# Side-chain replacements in a minibinder against a PTS EIIA type-2 protein

The target was a bacterial PTS EIIA type-2 domain-containing protein.

Target sequence: MDQHLTENFSIANVITEDLVNLELQATTKEDAIKELTALLYQHNLITDVAGFLEDVFNREKEGMTGLGQGIAIPHGKSDCVTKTSLVVGKTAQPVPWESLDDEPVSIIILFAVRNVEANTLHIKLLQKVAMLLADETFIEELHHATTKEKMIELLSKEPE

Starting minibinder sequence: SILRRVQALSGEVEAKLNYLLEIGPKDPMRWFISAFAFGKIRNRTRAIARAGTAGENQDELREFYRRLQAIKKEADEMLAE

Structure prediction before any mutation:
């Protein structure tokens, strides 16, 4: 009963300004995922870049992660993840990505999930992100956000 | 009315998705896609209801009903796992 993970969940607990890159240089899906993975490694959130990338790319083969409206939600679940985290990037130009609306993406929200948290924290994170992204105004605000602070503010909102 | 039918099915789908979340879906991303699609329909249906424009949006509401039936089928398959 007295566990911090079950009392008050906030997206602010899984993302910081250090995990936002608004200037992704990638022009392909694979390079975008690599760039965001490098940020996770740089901040000690994963211990094995190649292992994490393999898991993400295998999952990309199993299902579409482009939601439409320029947004993708790739994910990796691995023992090499030290803390379940979100890492978010924006590309300068839309990048080809298998998407529900057949359009390219420019905002990538990569989920890095510890295996032991997959059925607790991960589920709550998915719920909040899914409900936020269902709001068309929120999506518009994500596309117009130009600072890391604004991105964190938007992602920390409570869904309606 | 079609609005009332959409609202009733929407409530049923929401209950199923919430229950799946409570017990822990076997495939969280499959759950995520369903919840995302549901949320868009719910938000638009609420907007139509609040504006009193169901008569002007009959075709959209019929399409929502069909999409909600598909999401319900997805949720039922996930529950059977």
């Amino acid at each position: 009963m007295d566990q911090h993970l079950t009392e008050n969940f906030s997206i602010a607990n899984v993302i910081t300004e250090d995990l936002v890159n608004l200037e992704l240089q990638a022009t392909t899906k694979e390079d975008a995922i690599k760039e965001l993975t490098a940020l996770l490694y740089q901040h000690n959130l994963i211990t094995d870049v190649a292992g994490f990338l393999e898991d993400v790319f295998n999952r990309e083969k199993e299902g579409m992660t482009g939601l439409g409206q320029g947004i993708a939600i790739p994910h990796g679940k691995s023992d090499c993840v030290t803390k379940t985290s979100l890492v978010v990037g924006k590309t300068a130009q839309p990048v080809p990505w298998e998407s529900l609306d057949d359009e390219p993406v420019s905002i990538i929200i990569l989920f890095a999930v510890r295996n032991v948290e997959a059925n607790t924290l991960h589920i709550k994170l998915l719920q909040k992100v899914a409900m936020l992204l269902a709001d068309e105004t929120f999506i518009e605000e994500l596309h117009h956000a130009t600072t890391k602070e604004k991105m964190i503010e938007l992602l920390s909102k409570e869904p309606e | 009315s079609i609005l009332r039918r959409v609202q009733a099915l929407s409530g049923e789908v929401e209950a199923k998705l919430n229950y799946l979340l409570e017990i822990g879906p076997k495939d969280p991303m499959r759950w995520f896609i369903s919840a995302f699609a549901f949320g868009k329909i719910r938000n638009r249906t609420r907007a139509i209801a609040r504006a009193g424009t169901a008569g002007e949006n009959q075709d959209e509401l019929r399409e929502f009903y069909r999409r909600l039936q598909a999401i319900k089928k997805e949720a039922d398959e996930m529950l059977a796992e």

Structures and effects alike came from computed predictions of the interface, with nothing measured in a laboratory.

## 1. Leu21 to Asn and Trp31 to Thr

Changing the binder's Leu21 to Asn and Trp31 to Thr was predicted to weaken binding. Leu21, in helix 1, had rested against target Ile123 and Gln127, and Trp31, in helix 2, against Gln127. The variant could not be placed reliably, perhaps because both polar replacements offered less hydrophobic surface. The starting design remained the parent sequence, the basis for the next variant.

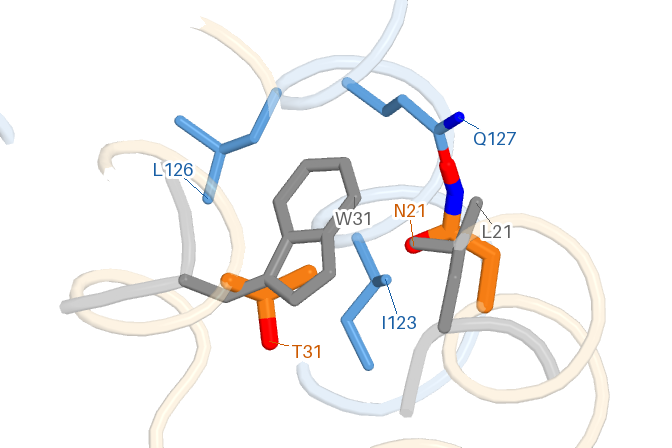
Leu21 to Asn and Trp31 to Thr, with old side chains in gray, new ones in orange and target Ile123, Leu126 and Gln127 in blue. Only one of the repeated predictions is pictured each time, with dashes for its possible hydrogen bonds; the discussion ignores those that don't recur across predictions.

## 2. Ala35 to Ser and Arg42 to Val

Ala35 to Ser with Arg42 to Val reduced predicted binding. Both helix 2 residues had made only glancing contact, Ala35 with target Ala130 and Met131, and Arg42 with target Met131 and Glu160. The variant's position on the target was uncertain, and such light contacts did not explain the loss.

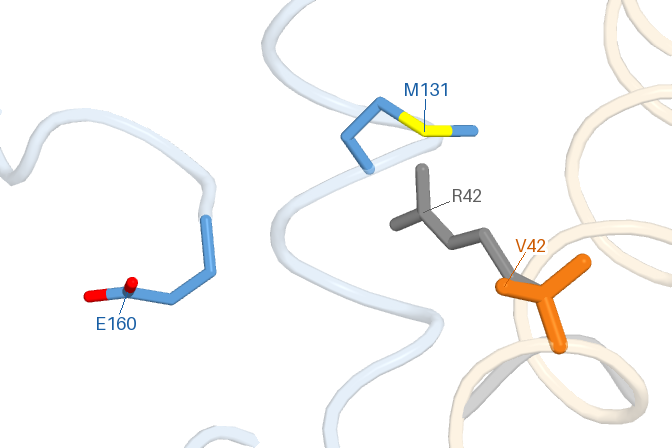
Arg42 to Val near target Met131 and Glu160, with the variant overlaid on the pose of the parent sequence.

## 3. Ala35 to Tyr and Arg42 to Val

When Ala35 to Tyr accompanied Arg42 to Val, predicted binding was essentially unchanged. Tyr35 lay against target Ala130 and Met131, while Val42 made no lasting contact. Since variant 2 shared the valine, tyrosine appeared to suit this nonpolar patch better than serine. The parent sequence was retained.

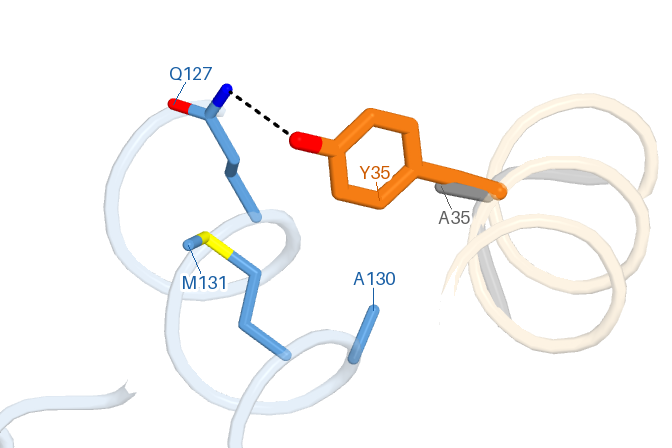
Ala35 to Tyr beside target Gln127, Ala130 and Met131.

## 4. Ile33 to Leu and Phe36 to Leu

Ile33 to Leu and Phe36 to Leu, both in helix 2, greatly improved predicted binding. Leu36 met the same target residues as the phenylalanine: Leu67, Leu133 and Ala134. Position 33 still only grazed the target, now at Leu100 as well as Leu67. A smaller side chain at 36 may have fitted the hydrophobic surface more easily, but the replacements were not tested separately. Both entered the parent sequence.

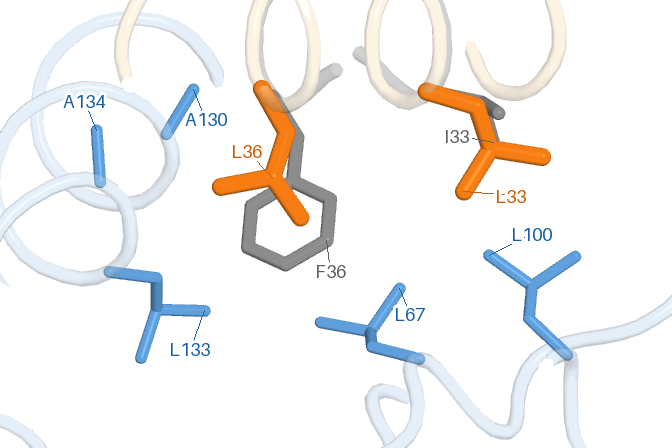
Phe36 to Leu and Ile33 to Leu with target Leu67, Leu100, Leu133 and Ala134.

## 5. Phe32 to Trp and Asn43 to Glu

Predicted binding fell sharply with Phe32 to Trp and Asn43 to Glu. In helix 2, Phe32 had nestled among target Leu67, Ile73, Leu126, Val129 and Ala130, and Asn43 had hydrogen-bonded to the backbone of target Ala134. No dependable complex emerged. Tryptophan may have crowded the pocket, or glutamate may have failed to replace the amide as a hydrogen-bond donor.

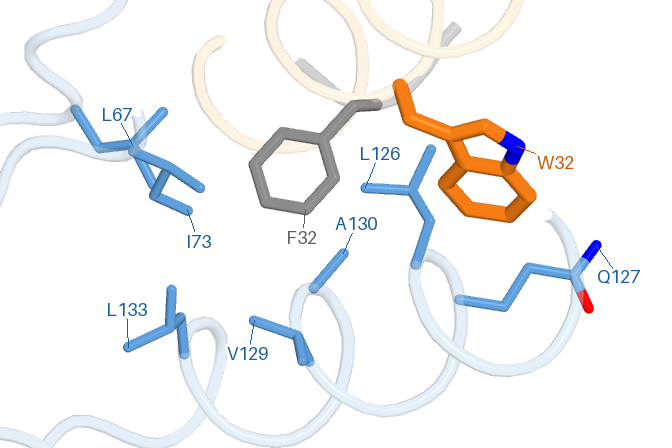
Phe32 to Trp among target Leu67, Ile73, Leu126, Val129 and Ala130.

## 6. Leu36 to Ile

The single replacement Leu36 to Ile was predicted to weaken binding. Isoleucine kept target Leu67 and Leu133 but exchanged Ala134 for Ala130, and binder Leu33 gained firmer contact with target Leu67. As the two isomers are similarly hydrophobic, shape probably mattered, with branching next to the backbone fitting less well.

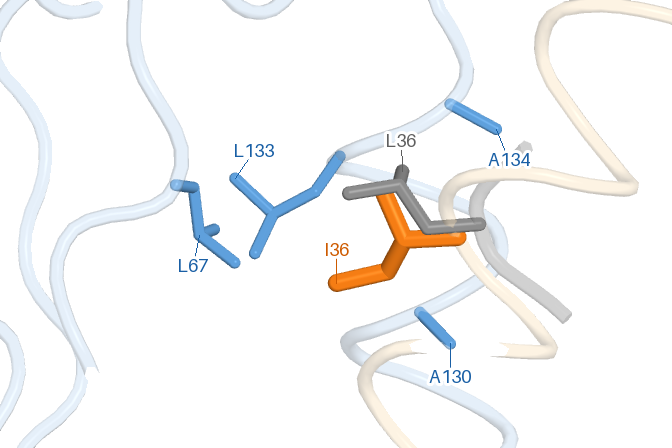
Leu36 to Ile against target Leu67, Ala130, Leu133 and Ala134.

## 7. Leu21 to Phe and Lys40 to Ile

Combining Leu21 to Phe with Lys40 to Ile strongly reduced predicted binding. In the parent sequence, Leu21 touched target Ile123 and Gln127, while Lys40, in helix 2, lay against target Ala134 and hydrogen-bonded to target Gln69. Isoleucine cannot form that bond, and phenylalanine needs more room than leucine. Without a trustworthy model of the complex, either explanation remained tentative.

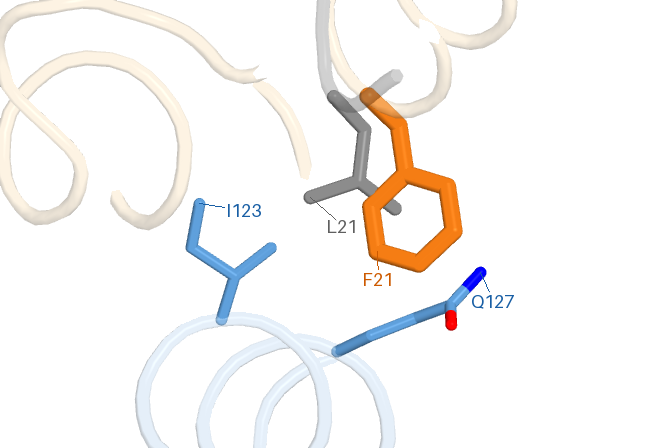
Leu21 to Phe next to target Ile123 and Gln127.

## 8. Gly24 to Phe and Trp31 to Lys

Gly24 to Phe with Trp31 to Lys was predicted to weaken binding severely. Gly24 had sat in a binder loop without regular target contact, and Trp31 had covered target Leu126 and Gln127. The variant's binding mode was unresolved. The loop may have needed glycine's flexibility, or a charged lysine may have substituted poorly for the broad aromatic ring.

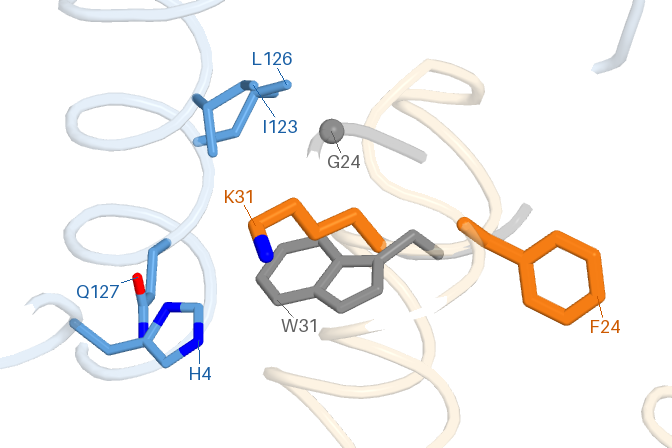
Trp31 to Lys and Gly24 to Phe with target His4, Ile123, Leu126 and Gln127.

## 9. Phe32 to Ile and Arg46 to Asn

With Phe32 to Ile and Arg46 to Asn, predicted binding was much reduced. Phe32 had occupied the pocket around target Ile73 and Val129, whereas Arg46, farther along helix 2, had only brushed target Glu160. An underfilled pocket was therefore the likelier cause, although the replacements came together and the variant could not be positioned with confidence.

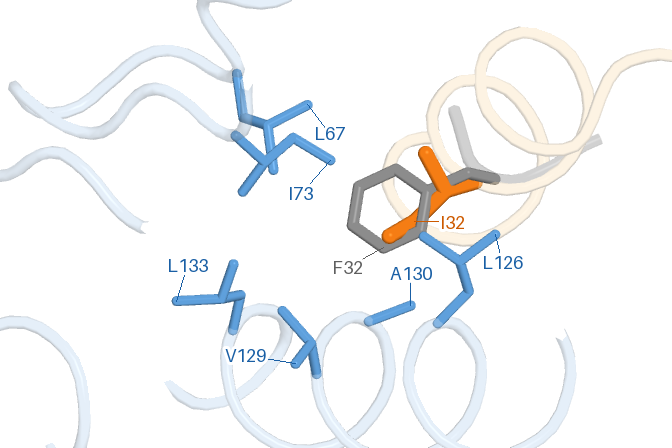
Phe32 to Ile among target Leu67, Ile73, Leu126, Val129 and Ala130.

## 10. Ala35 to Glu and Lys40 to Phe

Ala35 to Glu and Lys40 to Phe produced a large drop in predicted binding. Ala35 had skimmed target Ala130, and Lys40 had reached target Gln69 and Ala134. No reliable arrangement was obtained. A charge beside a nonpolar patch and the loss of a polar group at position 40 were both plausible costs.

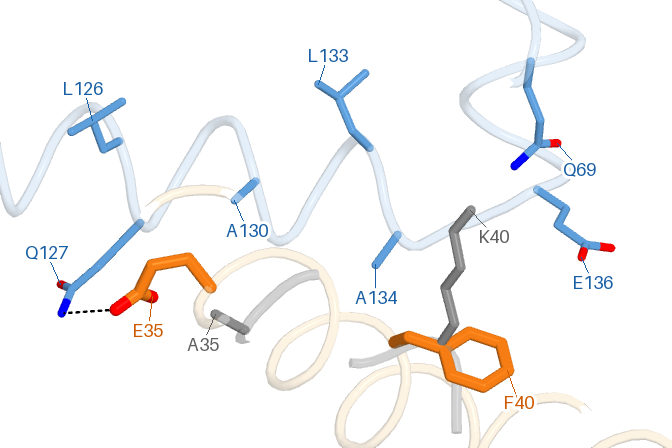
Lys40 to Phe and Ala35 to Glu near target Gln69, Ala130, Ala134 and Glu136.

## 11. Leu21 to Met and Lys40 to His

The variant carrying Leu21 to Met and Lys40 to His was predicted to bind far more weakly. Met21 preserved the contacts with target Ile123 and Gln127. His40 stayed against target Ala134 and hydrogen-bonded to its backbone instead of to target Gln69. These modest differences did not account for so large a loss.

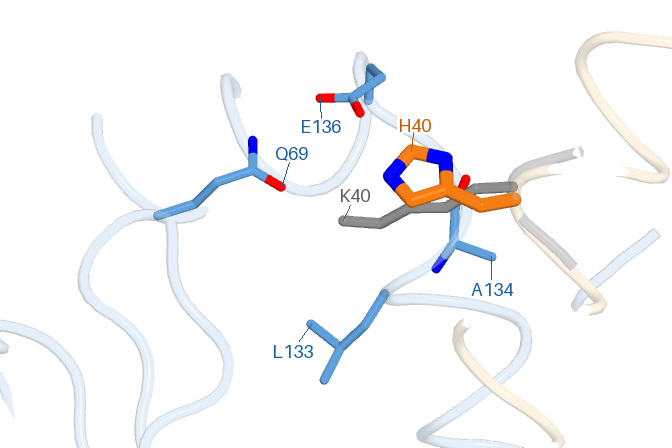
Lys40 to His with target Gln69, Leu133, Ala134 and Glu136.

## 12. Met29 to Trp and Gln69 to Arg

Changing Met29 to Trp and the binder's own Gln69 to Arg was predicted to strengthen binding. Met29, early in helix 2, had touched target Ile73 and His75. Tryptophan kept both and extended to target Arg59, Thr65, Leu67 and Leu126, while binder Trp31 gained contact with target Ile123. Position 69, in helix 3, had no persistent target contact before or after. The broad indole ring was thus the more probable source of the gain, though it was not added alone. Both replacements joined the parent sequence.

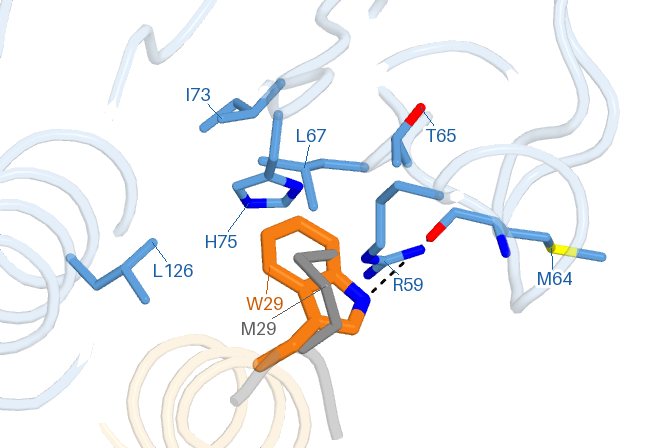
Met29 to Trp among target Arg59, Thr65, Leu67, Ile73, His75 and Leu126.

## 13. Trp29 to Tyr

Trp29 to Tyr greatly reduced predicted binding. Tyrosine retained target Arg59, Thr65, Ile73 and His75, and added contact with target Met64, including a backbone hydrogen bond. It no longer reached target Leu67 or Leu126, and binder Trp31 lost target Ile123. The new bond apparently did not offset the lost hydrophobic packing, although the size of the drop remained unexplained.

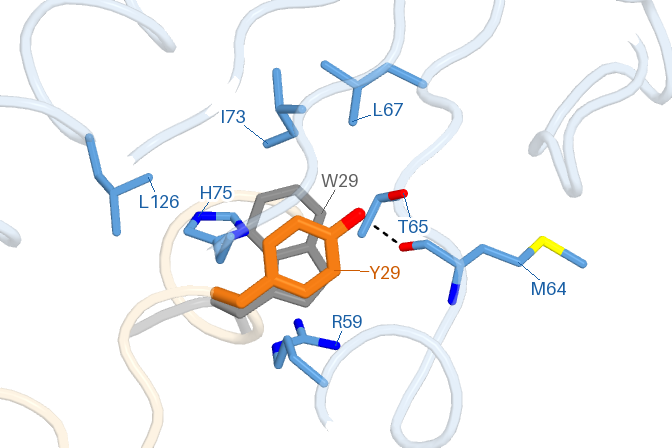
Trp29 to Tyr with target Arg59, Met64, Leu67, Ile73, His75 and Leu126.

## 14. Gly39 to Tyr

Predicted binding improved with Gly39 to Tyr. This helix 2 glycine had scarcely reached target Ala134, whereas tyrosine lay across target Ala130 and Met131 and hydrogen-bonded to target Gln127. Covering nonpolar surface with the ring while adding a polar bond seemed to outweigh the losses elsewhere: Trp29 parted from target Leu126, and Lys40 lost its bond to target Gln69. Tyr39 was carried into the parent sequence.

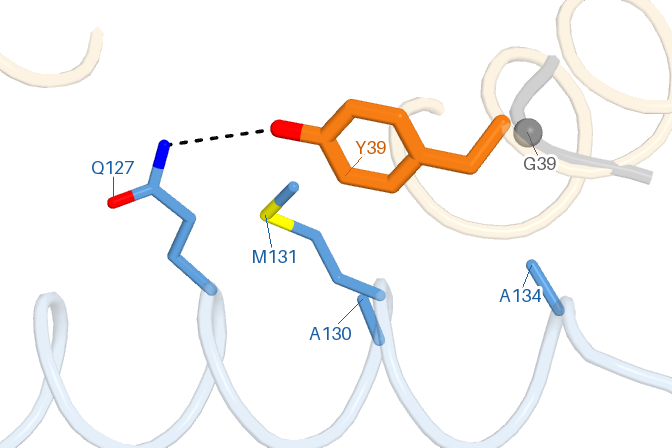
Gly39 to Tyr beside target Gln127, Ala130, Met131 and Ala134.

## 15. Leu33 to Pro and Arg42 to Met

Leu33 to Pro with Arg42 to Met was predicted to weaken binding. Leu33 had lightly touched target Leu67, and Arg42 had by now formed a hydrogen bond to the backbone of target Glu160. Neither new residue held a contact. Binder Trp29 also shifted from target Arg59, Met64 and Thr65 toward Phe111 and Leu126. Proline may have distorted helix 2, and the missing arginine bond may have contributed.

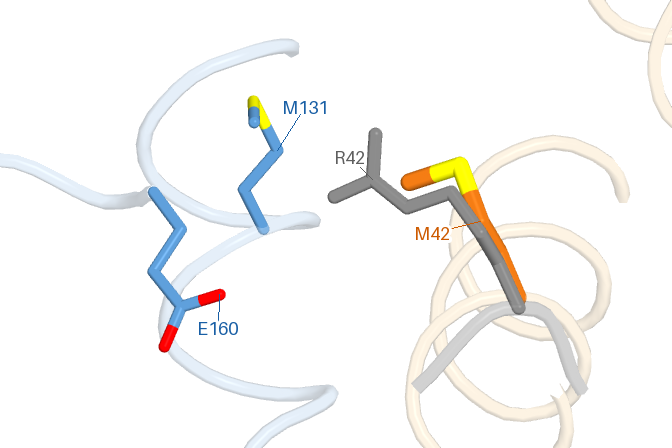
Arg42 to Met near target Met131 and Glu160.

## 16. Trp29 to Gly

Predicted binding was reduced by Trp29 to Gly. In the parent sequence, tryptophan contacted target Arg59, Thr65, Leu67, Ile73 and His75 and hydrogen-bonded to the Met64 backbone. Glycine kept only a faint contact with Arg59, presumably leaving the site largely empty. Binder Trp31 traded target Ile123 for Leu126.

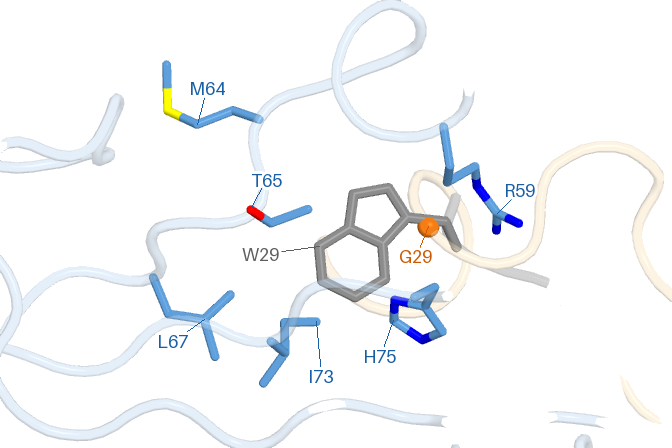
Trp29 to Gly with target Arg59, Met64, Thr65, Leu67, Ile73 and His75.

## 17. Trp29 to Ile

Trp29 to Ile lowered predicted binding. Of tryptophan's partners on the target, isoleucine kept only Thr65 and His75. Binder Leu36 lost target Ala130, while Trp31 gained target Leu126. Hydrophobic character alone seemed insufficient without the reach and flat shape of the indole.

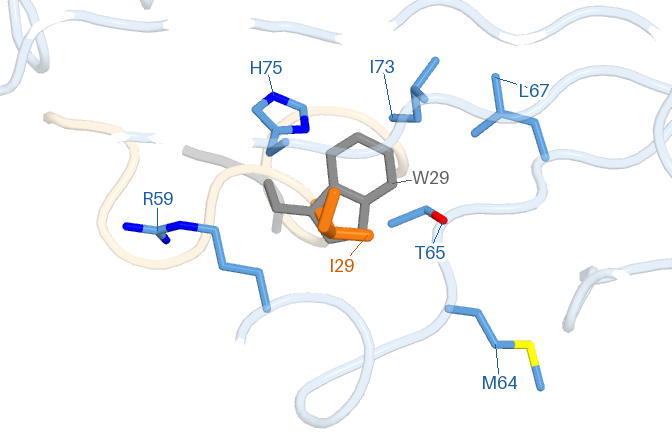
Trp29 to Ile with target Arg59, Met64, Thr65, Leu67, Ile73 and His75.

## Final design and target preferences

Variant 14 was the best overall, with predicted binding far stronger than at the start. It carried Met29 to Trp, Ile33 to Leu, Phe36 to Leu, Gly39 to Tyr and Gln69 to Arg, and its interface was modelled with confidence.

Final sequence: SILRRVQALSGEVEAKLNYLLEIGPKDPWRWFLSALAFYKIRNRTRAIARAGTAGENQDELREFYRRLRAIKKEADEMLAE

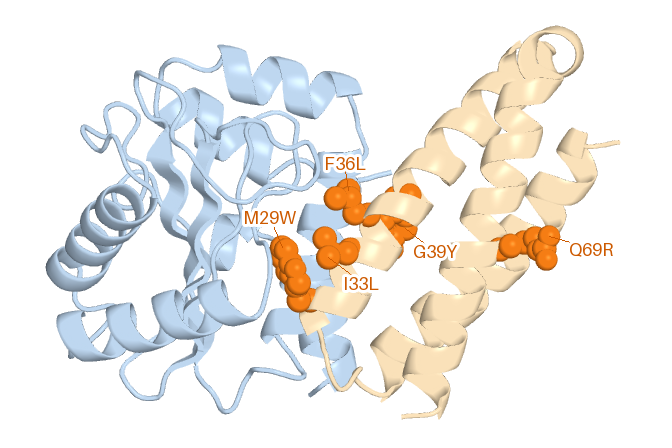
The final complex, with the target in pale blue, the binder in pale orange and side chains that differ from the start as orange spheres.

The predictions favored a closely fitted, mostly hydrophobic face on binder helix 2. Trp29 spread over the site around target Ile73 and His75, Phe32 filled the pocket between target Leu67 and Val129, and Leu36 met target Leu133 and Ala134. Tyr39 covered target Ala130 and Met131 while bonding to Gln127. On one flank, binder Leu21, Pro25 and Trp31 gathered around target Ile123. On the other, Lys40 rested on target Ala134, and the polar Arg42 and Asn43 bonded to the target backbone.

Single replacements argued against tyrosine, isoleucine or glycine at binder position 29 and isoleucine at 36. Paired replacements, which left the cause less certain, argued against altering Leu21, Trp31, Phe32 or Lys40, placing glutamate at 35 or 43, or putting proline at 33. Even chemically similar residues reduced predicted binding, suggesting that this target favored specific side-chain shapes as well as hydrophobicity.